Side-chain swaps in a minibinder for RimI

The target was the ribosomal protein S18 acetylase RimI, and the sequence used here may cover just one domain of it. The site in question was a mostly helical patch near the start of that sequence, with a short stretch of loop alongside.

Target sequence: MDVGRAGPQDVAHLAHLLWLNGTPDQQAQQDAASFTTDLAAWWADHVGSHVAFLARPARSDAVGMAWLALLPRVPRPGATARLSADIQSVFVLPRQRGAGIGTALVRAATDHAVRLGAARVTVHSSTRAVPVYERLGFASSRQLMQTPPEQIRGAGAQPSGPPSLPPMPPPPPNC

The starting design was a helical minibinder of 67 residues: SDREDTKAAALLYAKVAVLQKDPKVTKEQVREQIREASRGIAEATNPELKAAFIDIRAKHRALLAQV

Predicted structure:
């Protein structure tokens, strides 16, 4: 199993995995071929902010992916290149689950973020995946808060902290 | 620029995958992609991007033989 950063030659594999991770309603809204084209265009425009990782068996197509979103943070005195990072769209083909592939993908993405100097790596986890992230050193924090948009109208104030990121197609590689 | 060449290569890679699965693909559609890849080979200054366009062209030529 080879887990590594994806390049532009991998866009069709990434698009296929992203499309498979969609709900039936999402899949009905856009076929896989059209989605592949849209992902490629989107990712080319987001080369500086989104990195993809693939898990590949030695002699077959990719069986899993993970995405890393990089967010430049407002500078502080002495620190003008601040980053935060968010893990997105972790997906492993159902028949390949339970073999540590998702863990390896998240580790690869997290290691990349650390090498870039990210101050924080976040994820909005499914309930089932929480133990995986905890074993990798992720922990919940009362200081990372979110609210759905309808709560903002009732509360009258903006929440502090980063919002949850939508699942969006990414740019081509080699940032 | 390298940014423009990166976009072109990504779209051409996506296009090879889409055309490989298209039951109505024509030889002319594939020939157009070969011309676009050839333009990328000629114009790119970055060696890695030139290599990407060469790889793209090879994939479309293989598809052309099957259409």

Each round made one swap in the best design so far, and the swap stayed only if the variant ranked higher. All structures and outcomes here were computed, and none was confirmed by experiment.

Round 1 tried Y13I, replacing an aromatic residue in the binder's first helix with a smaller, branched one. The starting design had no reliable placement on the target, so the tyrosine's partners were unknown. The predicted effect on binding was unfavorable. The variant could not be placed reliably either, leaving no contacts to explain the loss.

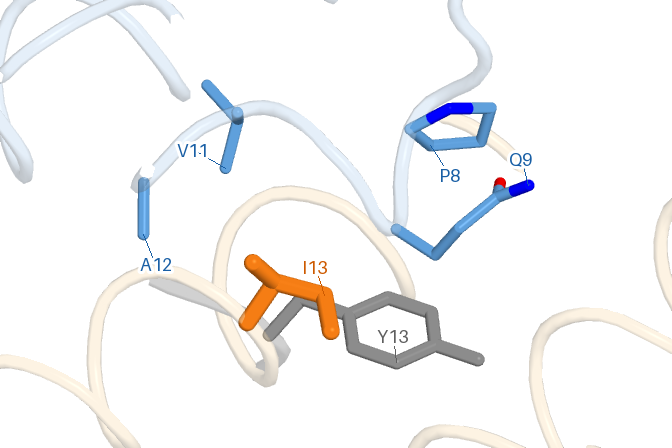
Y13I is shown with the old side chain in gray, the new one in orange, and target residues P8, Q9, V11 and A12 in blue. Here and below, any dashes link polar atoms that lie close in one sampled model; some don't hold up in repeat predictions, and the text doesn't count them.

Round 2 made K7M in the same helix, exchanging a lysine with no known partners for an uncharged side chain of similar reach. This left the design a weaker binder in the prediction. Its position on the target remained uncertain, so any role for the lost charge was a guess.

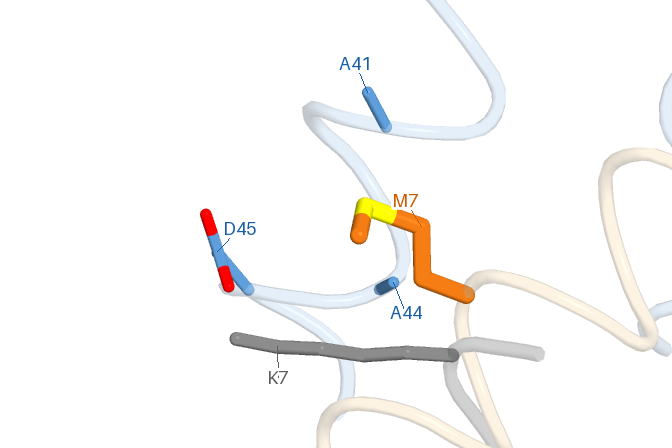
The binder's K7M swap is shown with target residues A41, A44 and D45.

Round 3 tested L11A, cutting a first-helix leucine, whose contacts were also unknown, down to a methyl group. Placed in the best design so far, it shifted predicted binding unfavorably. No dependable binding arrangement emerged, though the loss of nonpolar surface may have mattered.

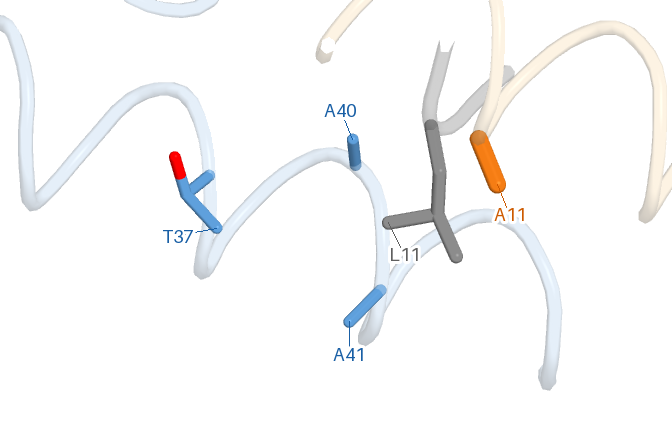
The binder's L11A swap is shown with target residues T37, A40 and A41.

Round 4 returned to the binder's tyrosine with Y13F, which kept the ring and removed only its hydroxyl. The binder bearing Y13F was predicted to underperform the starting design. There were again no trustworthy contacts, but the two swaps at this position hinted that hydrophobicity alone could not replace tyrosine.

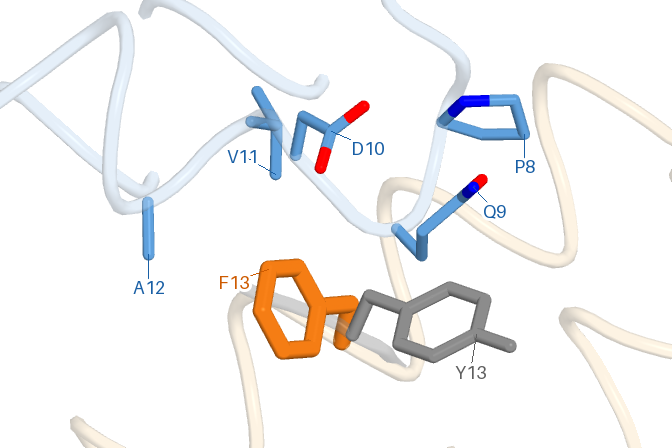
The binder's Y13F swap is shown with target residues P8, Q9, D10, V11 and A12.

Round 5 tried L11V, a smaller trim of the leucine than alanine had been. The computed effect on binding was unfavorable, and the binder still had no settled place on the target. Valine is shorter than leucine and less comfortable in a helix, and either property could have contributed.

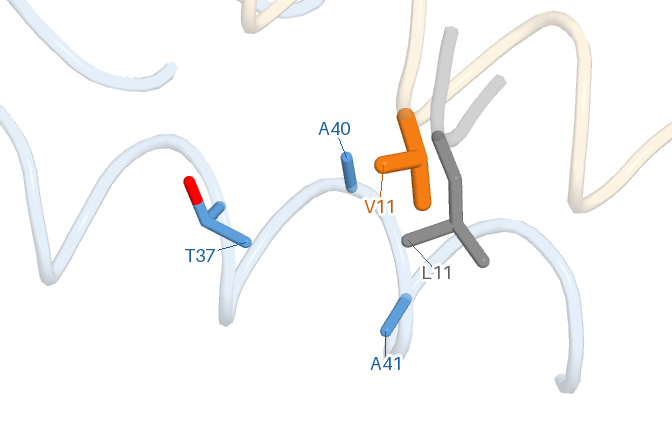
The binder's L11V swap is shown with target residues T37, A40 and A41.

Round 6 made K7I, putting a stiffer, hydrophobic residue in place of the flexible lysine. The swap left a binder that was expected to be weaker. The structure was too uncertain to say why, although both replacements so far had removed a positive charge.

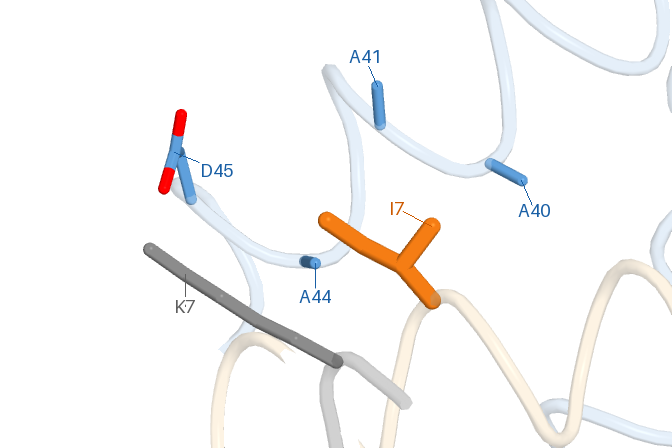
The binder's K7I swap is shown with target residues A40, A41, A44 and D45.

Round 7 went up in size with L11W, exchanging the leucine for a broad double ring. In the best design so far, it moved modelled binding in the unfavorable direction, again without a credible placement. With smaller and larger residues both ranking lower, leucine's size and shape seemed to suit this position.

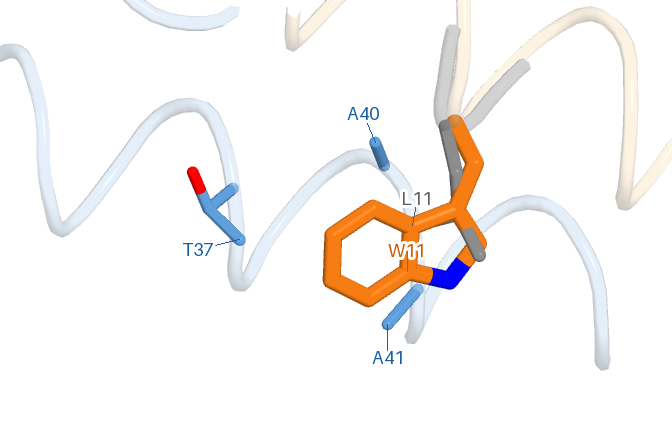
The binder's L11W swap is shown with target residues T37, A40 and A41.

Round 8 moved along the first helix to V18A, shortening a valine whose partners were unknown. The binder carrying it fell behind the starting design in the prediction. No reliable contacts accounted for this, and the starting sequence remained the best design so far.

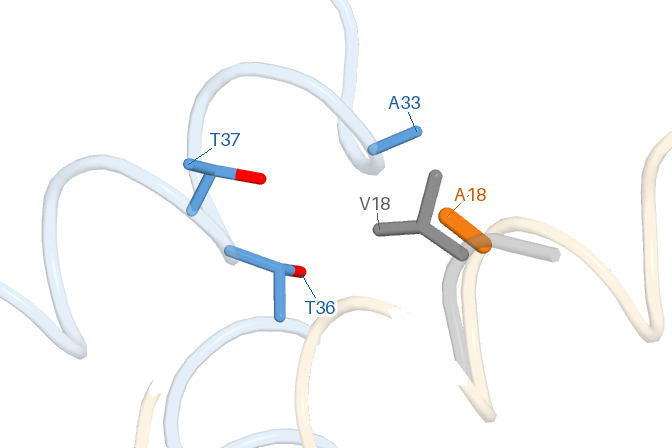
The binder's V18A swap is shown with target residues A33, T36 and T37.

Round 9 tried A9L, enlarging a first-helix alanine that had no assignable contacts. The predicted effect on binding was favorable, and the swap was kept. The binder now had a credible position, with L9 resting against the target's P8. Proline's ring offers a nonpolar surface, which leucine probably reached more easily than alanine could.

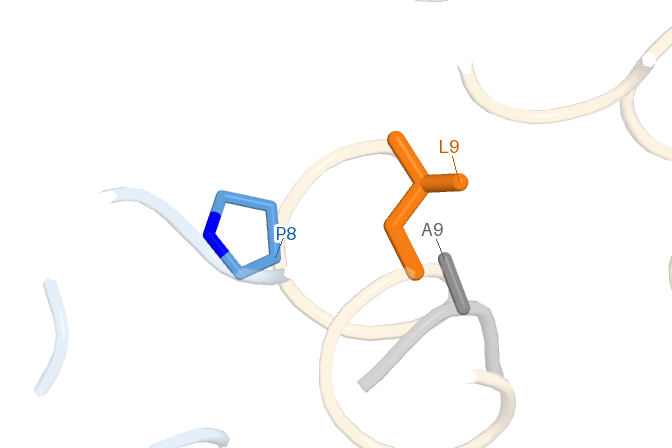
The binder's A9L swap is shown with target residue P8.

Round 10 made L9Q, replacing the leucine that touched the target's P8 with a polar residue of similar size. This left the design a weaker predicted binder, and its placement became uncertain again. Taken together with alanine, glutamine suggested that the position needed both reach and nonpolar character. L9 stayed.

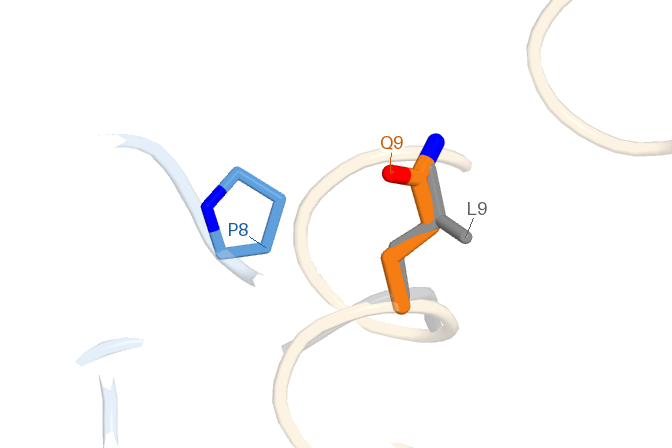
The binder's L9Q swap is shown with target residue P8.

Round 11 repeated Y13F, now in the design carrying L9, where the tyrosine lay against the target's P8 and Q9. Here the swap shifted predicted binding sharply for the worse. The variant lost its well-defined position on the target. The hydroxyl may have suited the polar surroundings of Q9, although no specific hydrogen bond was identified.

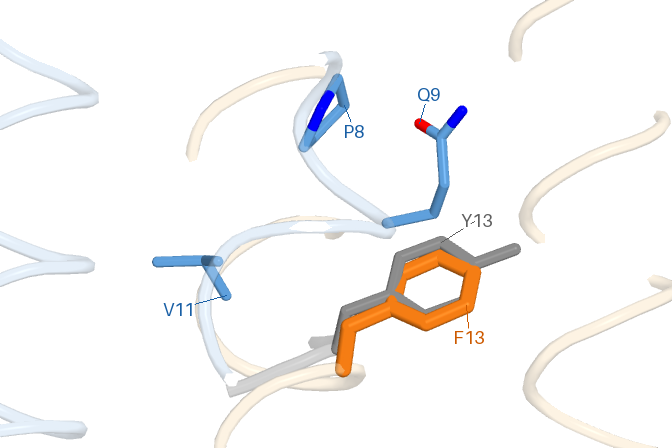
The binder's Y13F swap is shown with target residues P8, Q9 and V11.

Round 12 turned to the binder's third helix with A52L, at an alanine that made no consistent contact with the target. The binder bearing it was predicted to outperform the best design so far by a wide margin. L52 reached the target's P8 and Q9, the same pair touched by the binder's Y13. The longer side chain probably let another helix help enclose that spot. A52L was carried forward with A9L.

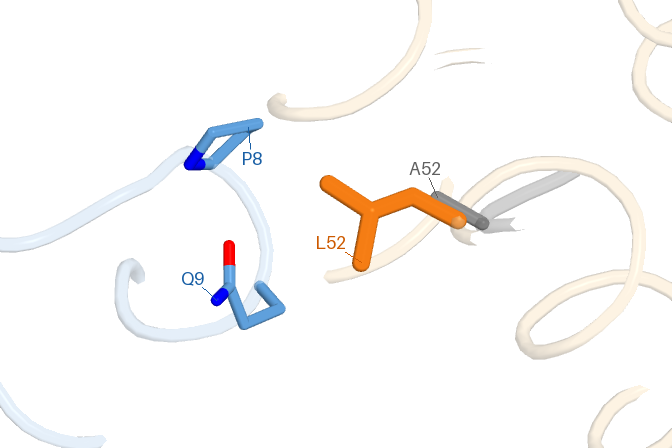
The binder's A52L swap is shown with target residues P8 and Q9.

Round 13 tested K7H, at a lysine that now leaned on the target's A44. The modelled effect on binding was unfavorable. Histidine still touched A44, so the contacts did not explain the difference. Since methionine and isoleucine had also ranked lower, lysine's combination of a flexible chain and a positive charge may have been what counted.

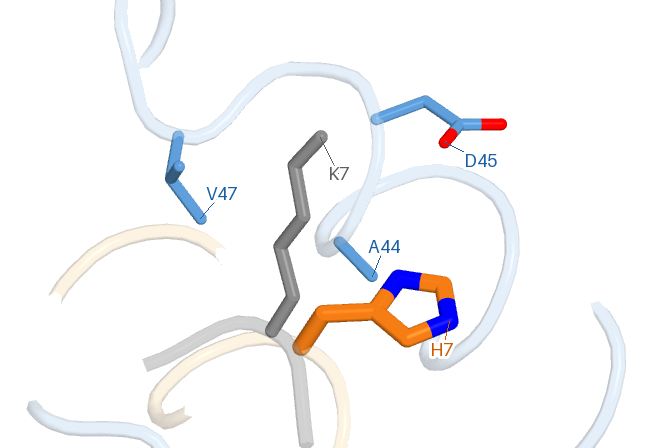
The binder's K7H swap is shown with target residues A44, D45 and V47.

Round 14 made Y13K, putting a charged chain where the ring met the target's P8 and Q9. It left the design a far weaker binder in the prediction, with no dependable placement. Lysine has a polar tip without a ring, phenylalanine a ring without a polar tip, and isoleucine neither. The likeliest reading was that this position benefited from both.

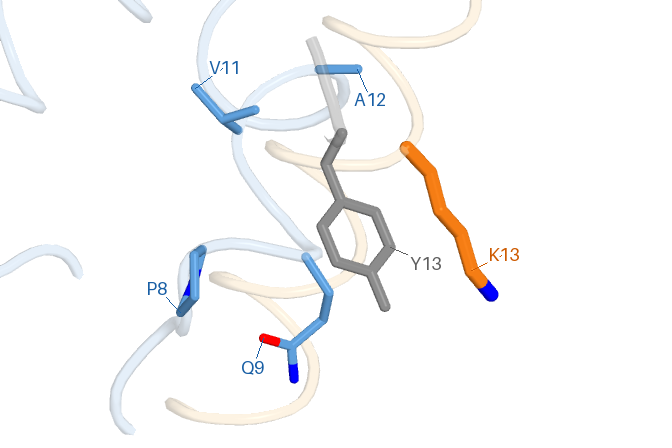
The Y13K variant is laid onto the earlier design's pose, with target residues P8, Q9, V11 and A12.

Round 15 tried A10I, at a first-helix alanine that touched the target's P8. Placed in the best design so far, it shifted predicted binding strongly for the better and was kept. I10 held on to P8 and also reached the target's V11, A40 and W43, while the binder's T6 lost its contact with P8. Isoleucine appeared to fill a nonpolar space between the site's helical segments that alanine had left open.

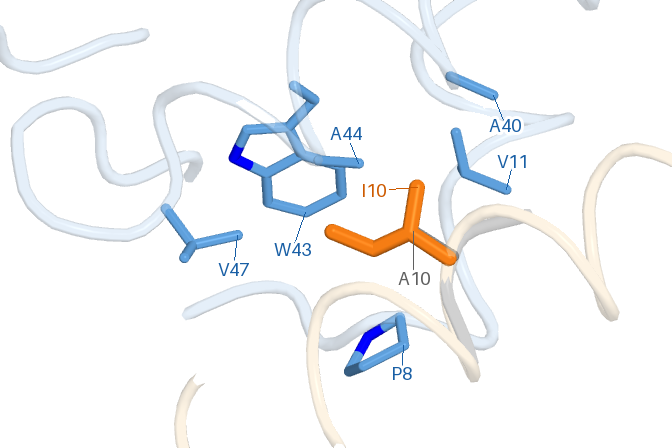
The binder's A10I swap is shown with target residues P8, V11, A40, W43, A44 and V47.

The best design overall combined A9L, A10I and A52L. It ranked far above the start, and its interface was predicted with confidence.

Final sequence: SDREDTKALILLYAKVAVLQKDPKVTKEQVREQIREASRGIAEATNPELKALFIDIRAKHRALLAQV

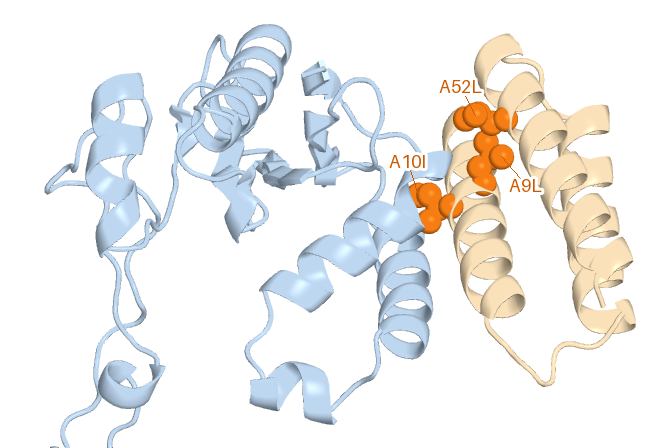
The final complex is shown with the target in pale blue, the binder in pale orange, and the side chains that differ from the start as orange spheres.

For this target, the predictions favored substantial nonpolar side chains gathered around its P8: leucine at binder position 9, leucine at 52 reaching Q9 as well, and isoleucine at 10 bridging to V11, A40 and W43. They also favored tyrosine at binder position 13, with both ring and hydroxyl, against the target's P8 and Q9.

The rest of the first helix extended the modelled interface. The binder's K7 met the target's A44 and V47, its L11 met A40 and A44, and its V18 met T36. Each was preferred to the replacements tried, though positions 11 and 18 were varied only before the binder had a reliable placement. The binder's R3 and T6 touched the target's V47 and were never varied. The choices to avoid, according to the predictions, were alanine at binder positions 9, 10, 18 or 52, a polar glutamine at 9, a smaller or much bulkier residue at 11, and giving up the lysine at 7 or the tyrosine at 13.